# Nanobody variants against UPF0248 protein A7316_03630

The target is UPF0248 protein A7316_03630, from unclassified Candidatus Altiarchaeales.

Target sequence: MGKIDFEKEVMEKDALNRIMWDPKLNPDDFEICYADRSELKRVNFSDIRVDGDFMVMGDKIIPVHRIRKIIRKGRVVWDKRRV

Starting nanobody, numbered sequentially: QVQLVESGGGSVQAGGSLRLSCAASGNIRSIDVMGWFRQAPGKEREGVAALVTISGNTYYADSVKGRFTVSLDNAKNTVYLQMNSLKPEDTALYYCAAMKKGTGPISPRPKYWDYWGQGTQVTVSA

Co-folded model of the target and the binder:
Amino acid sequence: MGKIDFEKEVMEKDALNRIMWDPKLNPDDFEICYADRSELKRVNFSDIRVDGDFMVMGDKIIPVHRIRKIIRKGRVVWDKRRV
Amino acid sequence: QVQLVESGGGSVQAGGSLRLSCAASGNIRSIDVMGWFRQAPGKEREGVAALVTISGNTYYADSVKGRFTVSLDNAKNTVYLQMNSLKPEDTALYYCAAMKKGTGPISPRPKYWDYWGQGTQVTVSA
């Protein structure tokens, strides 16, 4: 299984757009970690709607700049601090 | 329920252009994403382009970026796919699709989309 590398995606929305529209990637394999005040929360990518600068998850609307990490099959593949 | 009706398909030589149309009717206020899929013989149905009706943001498969443009006429509830610089590998049955308002990724995978048209054939000859 080849390594997926998101390190060249500088902005959160570029990484998210790749998850959505790269045919080699399955959105079901991804989780998003985001900052919610003093907590780091985690959500399955298949449970959110991303459009532009926002993601909708249930009754919440969260700016995508709150994303801290993107996880694929249990491995961190994008980290806000490393970009 | 939402009904989607495609038109504009046909045959064209490589390098040519076609414009597909998809008219939406019914409970159109219940949808917020419209888009296009295609299925070539022996291949799986794949997403081509998507447009978010409120924001106007668009998304494209890499294979069509720079050649295809999705657009919306809100007054007619009609989405278009302008296909330029067509190649034989673009030959496929093209489907209009829509997503209900809510959650779930805007994705080229068919499983996330709620409404489908019957398709219109595009054939590109060498």

All structures and effects on binding here are computational predictions, not measurements.

## The target's Arg49 and the CDR3 loop

Q: If Val33Thr in the binder's CDR1 were the only change, would binding remain the same?

A: Yes, it is predicted to stay about the same. Like valine, the similarly shaped threonine only grazes target Arg49. The starting design stays.

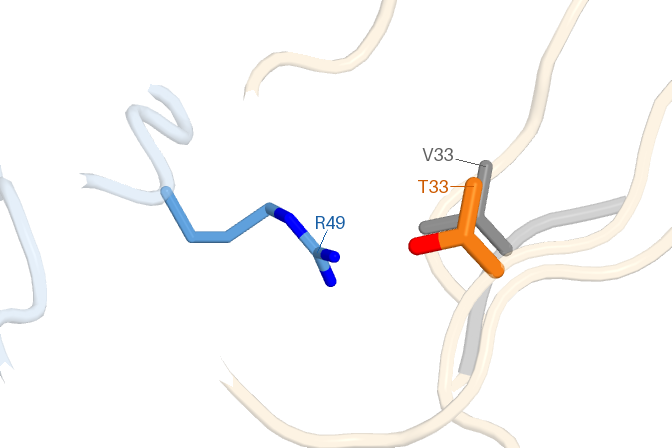
Val33Thr beside Arg49, with the old side chain gray, the new one orange and the target blue. Throughout, dashed lines are the polar contacts of just the one model drawn; the text goes by what most predictions agree on, which may be fewer bonds.

Q: Does Val33Thr combined with Pro108Val in CDR3 reduce affinity?

A: No, predicted affinity increases. Thr33 now hydrogen-bonds to target Arg49. Pro108 packed against target Met20 and Trp21; valine touches Trp21 and Pro23 and forms a backbone hydrogen bond with Met20, plausibly using the NH that proline lacks. Since Val33Thr alone changed little, the gain probably needs Pro108Val, alone or in partnership. Both mutations are carried forward.

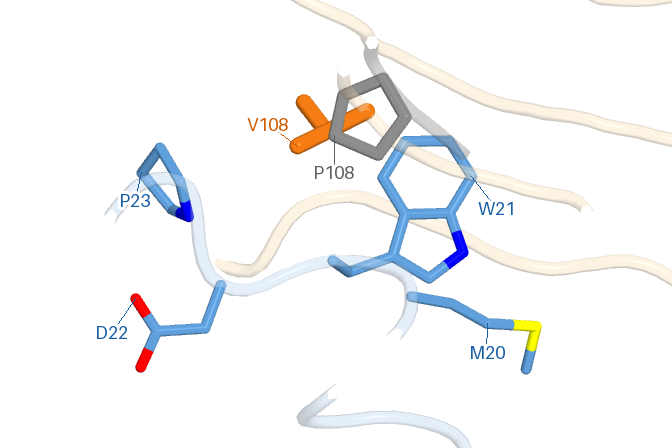
Pro108Val with target Met20, Trp21 and Pro23.

Q: After Pro105His in CDR3, does the binder attach better?

A: No, it is predicted to attach far less well. Histidine keeps proline's contacts with target Pro27, Phe45 and Ser46 and adds a backbone hydrogen bond with Ile48. However, binder residues 99 and 100 lose contact with target Arg49. Proline's rigid ring may hold the loop in a useful shape.

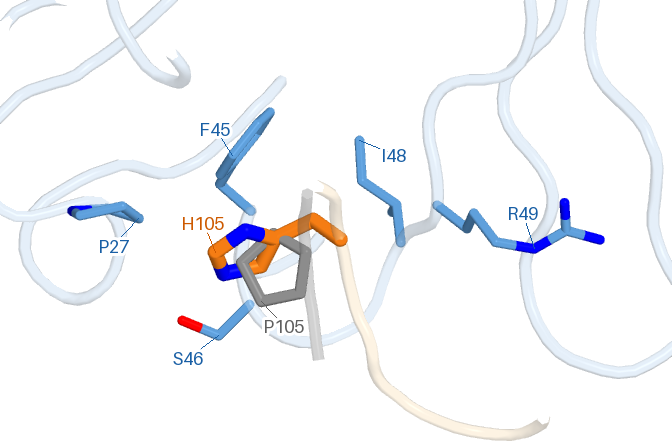
Pro105His with target Pro27, Phe45, Ser46 and Ile48.

Q: Could Met99Leu in CDR3 cost the binder some grip?

A: No, the modelled grip tightens. Both residues pack against target Arg49, and binder Thr103 gains a hydrogen bond to it, although Pro105 leaves target Pro27. Leucine, less flexible than methionine, may support the arginine more steadily. It joins the best design so far.

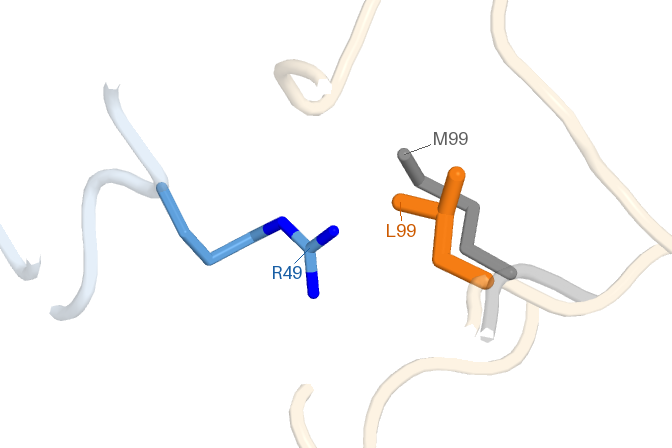
Met99Leu beside target Arg49.

Q: With Leu99Tyr and Pro105Leu, would binding remain the same?

A: No, it is predicted to fall sharply. Tyrosine has no stable target contact where leucine lay against Arg49. Leu105 keeps target Phe45 but loses Ser46, and binder Ile106 leaves target Trp21 and Arg49. Either larger side chain could be disturbing the loop.

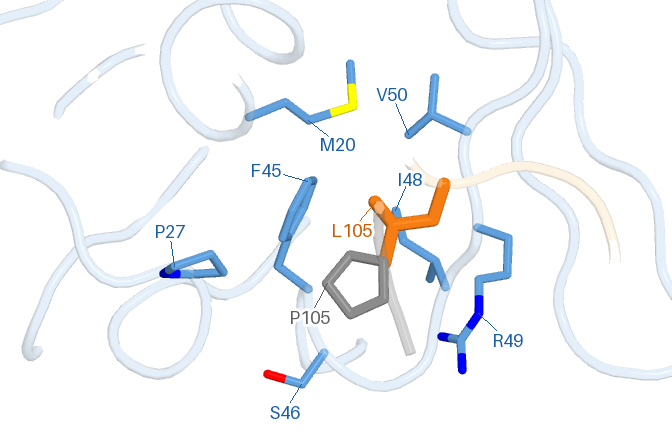
Pro105Leu with target Phe45, Ser46 and Arg49.

## CDR2 and the surface around the target's Trp21 and Asp51

Q: Do Ala50Gln and Ser55Thr, both in CDR2, reduce affinity?

A: Yes, predicted affinity drops steeply. Previously, Ala50 packed against target Trp21 and Ser55 hydrogen-bonded to target Asp51. The variant cannot be placed reliably, so its contacts are unknown. A long, polar glutamine might not fit alanine's space, but the two effects cannot be separated.

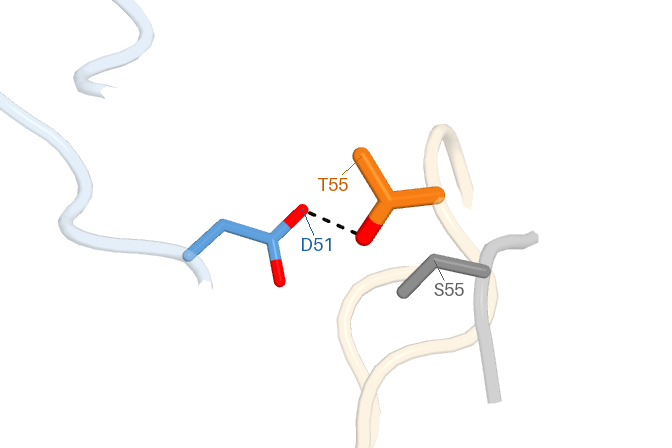
Ser55Thr beside target Asp51.

Q: With Ser55Thr and Asn57Ile, does the binder attach better?

A: No, it is expected to attach less well. Thr55 preserves serine's hydrogen bond to target Asp51 and adds packing. Isoleucine cannot make asparagine's hydrogen bond to Asp51 and rests against target Gly52 instead. Depriving the carboxylate of a donor is a plausible cost.

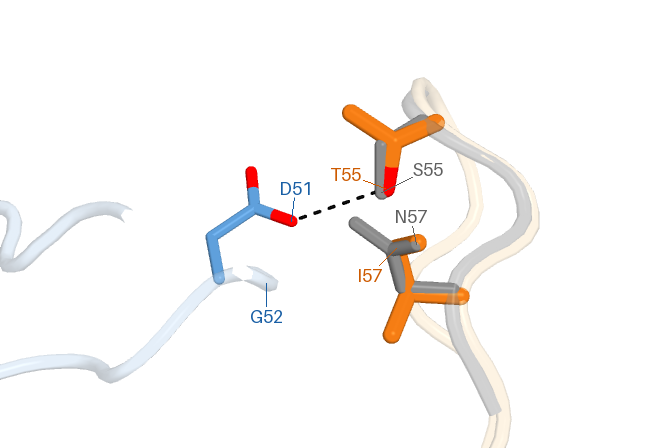
Asn57Ile and Ser55Thr with target Asp51 and Gly52.

Q: Could Tyr59Arg in CDR2 and Val108Glu in CDR3 cost some grip?

A: Yes, the predicted grip loosens greatly. Tyr59 packed against target Met20 and Trp21 and hydrogen-bonded to the backbone of Val50 and Gly52, while binder Val108 also lay against Trp21. No dependable binding arrangement emerges for the variant. Two charges beside this largely nonpolar patch may be hard to accommodate.

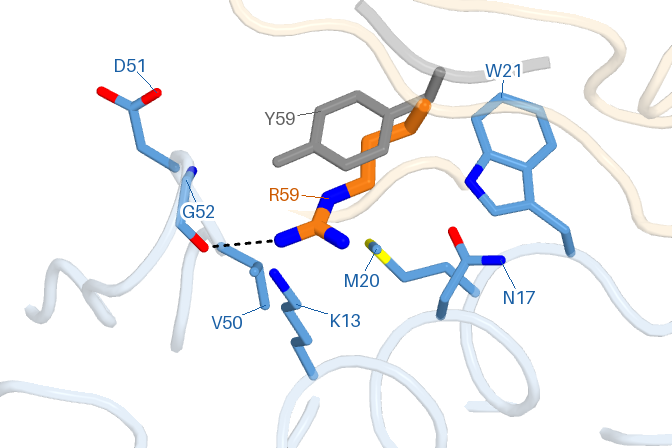
Tyr59Arg with target Met20, Trp21, Val50 and Gly52.

## CDR3 and its neighbors, from the target's Met20 to Asp51

Q: With Ser107Gln and Arg109Trp in CDR3, would binding remain the same?

A: No, a large decrease is predicted. Ser107 only brushed target Met20 and Pro27, while Arg109 hydrogen-bonded to the backbone of target Pro23 and Leu25 and packed against Asn26. The variant's position is too uncertain for contacts to explain the loss.

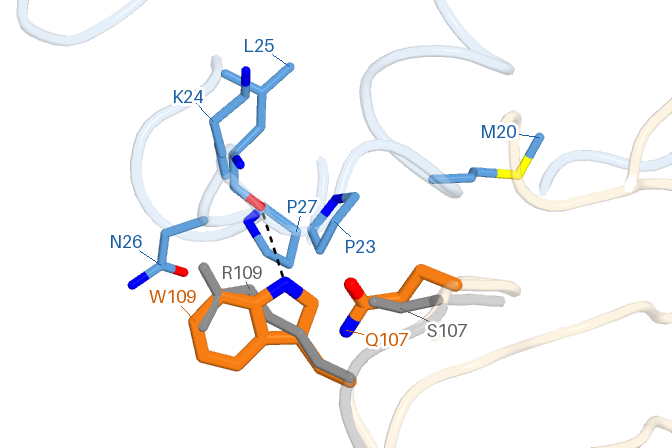
Arg109Trp and Ser107Gln with target Met20, Pro23, Leu25, Asn26 and Pro27.

Q: Do Val52Leu in CDR2 and Ile106Tyr in CDR3 reduce affinity?

A: Yes, computed affinity falls a long way. Leu52 packs against target Asp51 as valine did. Ile106 bridged target Met20, Trp21 and Arg49, whereas tyrosine keeps only the first two, and binder Thr103 loses its backbone hydrogen bond to Arg49. The ring may fit this junction poorly, though Val52Leu could contribute.

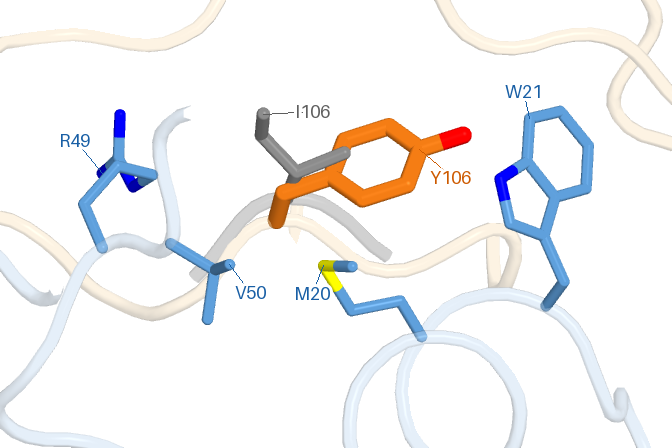
Ile106Tyr with target Met20, Trp21 and Arg49.

Q: After Asp32Glu in CDR1 and Lys111Arg in CDR3, does the binder attach better?

A: No, it is predicted to attach less well. Both salt bridges survive, from position 32 to target Arg49 and from 111 to target Asp28, and glutamate adds packing against Arg49. The contacts do not explain the decline.

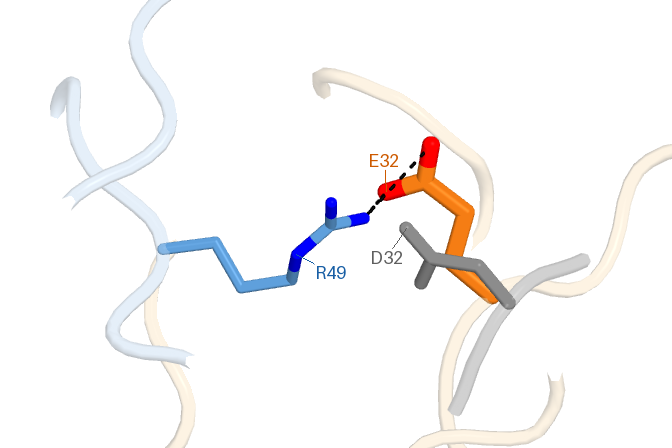
Asp32Glu beside target Arg49.

Q: Could Ser107Thr and Tyr112His in CDR3 cost some grip?

A: Yes, the modelled grip is much looser. Position 107 remains at the fringe of target Met20 and Pro27. Tyr112 packed against target Pro27 and Asp28 and hydrogen-bonded to Asn26 and Asp28; histidine retains only a hydrogen bond to Asp28. Its smaller ring is the likelier cause, though not tested alone.

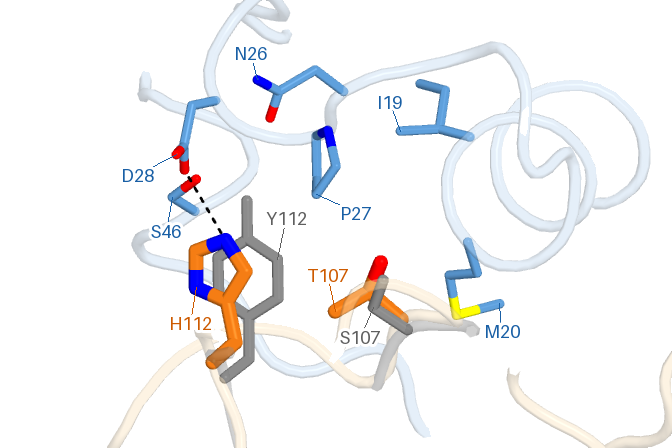
Tyr112His and Ser107Thr with target Met20, Asn26, Pro27 and Asp28.

Q: With Gly104Lys and Pro105Ser in CDR3, would binding remain the same?

A: No, it is expected to decrease greatly. Gly104's backbone hydrogen-bonded to target Arg49, while lysine merely skims Ser46, Ile48 and Arg49. Ser105 keeps target Phe45 but loses Ser46. Glycine and proline may shape a turn that these replacements cannot, and lysine brings positive charge near the arginine.

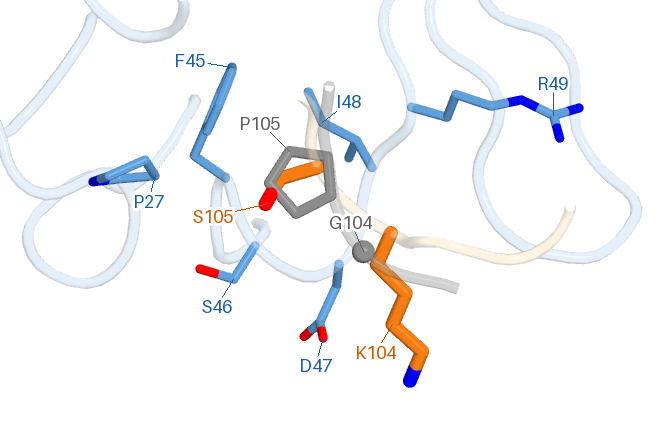
Pro105Ser and Gly104Lys with target Phe45, Ser46, Ile48 and Arg49.

Q: Do Leu99Phe and Pro105Leu reduce affinity?

A: Yes, predicted affinity is far lower. Phenylalanine, like tyrosine earlier, loses leucine's packing against target Arg49. Leu105 trades target Phe45 for Pro27, and binder Lys100 and Thr103 lose backbone hydrogen bonds to Arg49. Both aromatic variants at 99 include Pro105Leu, so the rings cannot be blamed alone.

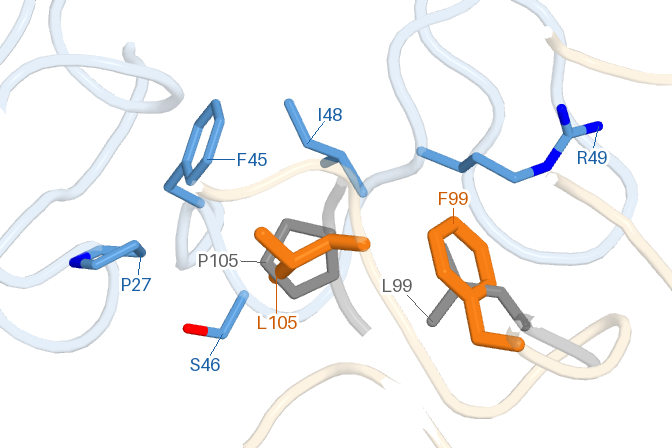
Pro105Leu and Leu99Phe with target Pro27, Phe45, Ser46 and Arg49.

Q: After Tyr112Gly, does the binder attach better?

A: No, it is predicted to attach much less well. Glycine keeps none of tyrosine's steady contacts with target Asn26, Pro27 and Asp28. This single mutation shows that the position matters, probably because tyrosine offers both a broad ring and a hydroxyl.

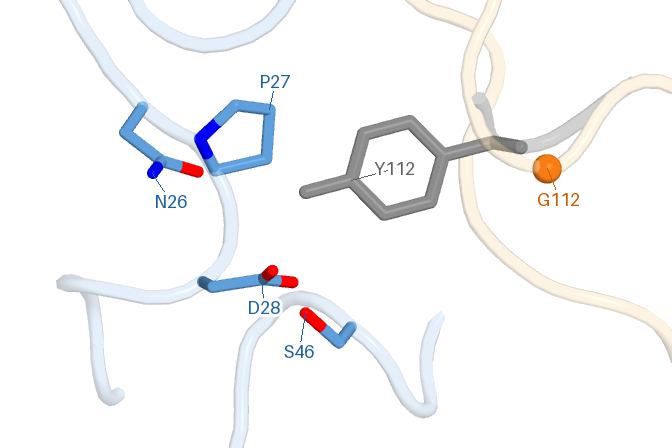
Tyr112Gly with target Asn26, Pro27 and Asp28.

## The target's Trp21, Arg49 and Asp51

Q: Could Ala50Pro and Ser55Gly in CDR2 cost some grip?

A: Yes, the computed grip loosens. Proline packs against target Trp21 as alanine did, but glycine loses serine's hydrogen bond to target Asp51. Binder Val52 and Asn57 also let go of Asp51. The missing hydroxyl, or a backbone altered by either mutation, could be responsible.

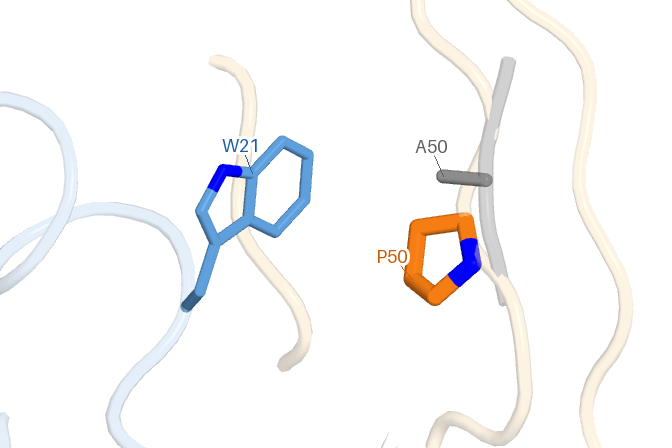
Ala50Pro beside target Trp21, with the earlier binder overlaid on the new pose.

Q: If Leu99Gln were the only difference from the best design so far, would binding remain the same?

A: No, a steep decrease is predicted. Glutamine still packs against target Arg49, but binder Ile106 loses target Trp21, and binder Tyr112 loses some contact with Asn26 and Asp28. These distant changes suggest that nonpolar leucine helps organize the whole loop.

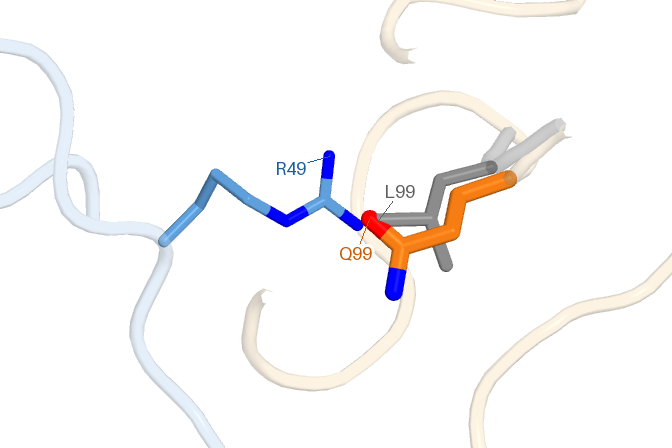
Leu99Gln beside target Arg49.

Q: Do Leu99Asp and Arg109Trp reduce affinity?

A: Yes, predicted affinity decreases. Asp99 replaces leucine's packing with a salt bridge to target Arg49. Trp109 keeps hydrogen bonds to the backbone of target Pro23 and Leu25 and extends packing from Asn26 to Leu25 and Pro27. Yet binder Val52, Ser55 and Asn57 all lose target Asp51, which may outweigh these local gains.

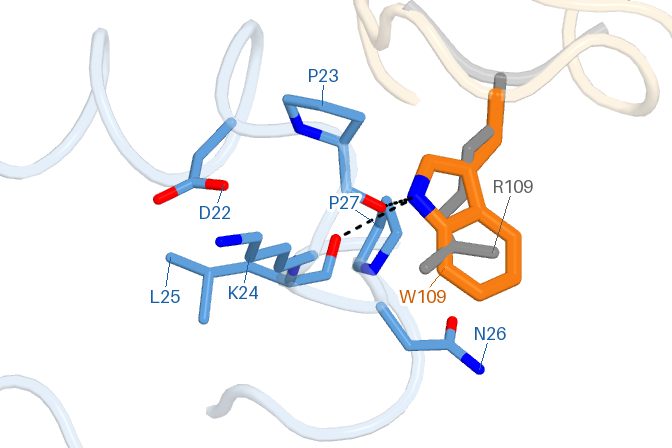
Arg109Trp with target Pro23, Leu25, Asn26 and Pro27.

Q: After Tyr59Thr in CDR2 and Val108Thr in CDR3, does the binder attach better?

A: Yes, it is predicted to attach better. Thr59 gives up tyrosine's contacts with target Met20, Val50 and Gly52, but still packs against Trp21 and now hydrogen-bonds to Asn17 and Trp21. Thr108 keeps valine's contacts. Binder Thr103 trades its hydrogen bonds to target Arg49 for packing against Asp47 and Met57. Small, uncharged hydroxyl-bearing side chains may suit the edge of Trp21, though neither mutation can be credited alone. Both are kept.

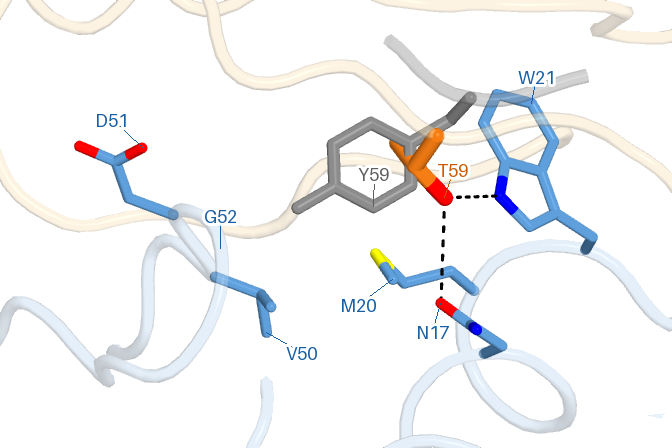
Tyr59Thr with target Asn17, Met20, Trp21, Val50 and Gly52.

## What the target wants from a binder

The best design overall carries Val33Thr, Tyr59Thr, Met99Leu and Pro108Thr. It is predicted to bind far better than the start, with a confidently modelled interface.

Final sequence: QVQLVESGGGSVQAGGSLRLSCAASGNIRSIDTMGWFRQAPGKEREGVAALVTISGNTTYADSVKGRFTVSLDNAKNTVYLQMNSLKPEDTALYYCAALKKGTGPISTRPKYWDYWGQGTQVTVSA

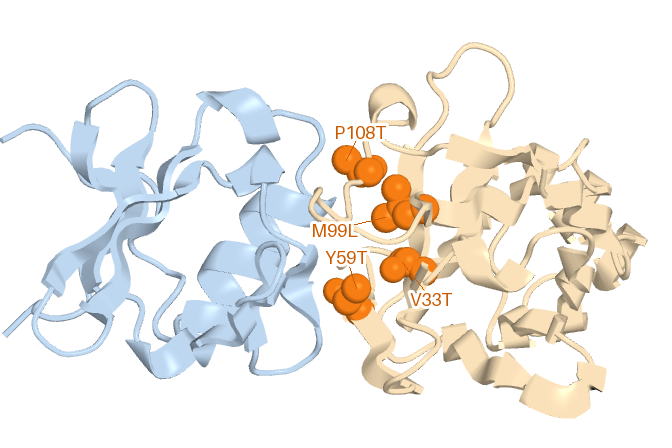
The final complex, with the target pale blue, the binder pale orange and side chains that differ from the start as orange spheres.

Around target Arg49, the predictions favor a binder with Asp32 for a salt bridge, Thr33 for a hydrogen bond and nonpolar Leu99 for packing. The backbone at binder positions 100, 102 and 104 adds hydrogen bonds, and neighboring Pro105 rests against target Phe45 and Ser46.

Around target Met20 and Trp21, they favor compact, uncharged binder residues: Ala50, Thr59, Ala61, Ile106 and Thr108, the last with a backbone NH available. Target Asp51 appears to want hydrogen-bond donors at binder positions 55 and 57, with Val52 alongside. Along target Pro23 to Asp28, the favored binder residues are Arg109 for bonds to the backbone, Lys111 for a salt bridge and the large, hydroxyl-bearing Tyr112.

The predictions argue against replacing binder Pro105, shrinking Tyr112 or putting glutamine at 99. Less certainly, since those mutations come in pairs, they discourage adding charges beside target Trp21, removing donors from target Asp51 and adding bulk at binder positions 50, 104 or 106. A new contact is favored only when the rest of the interface largely holds together.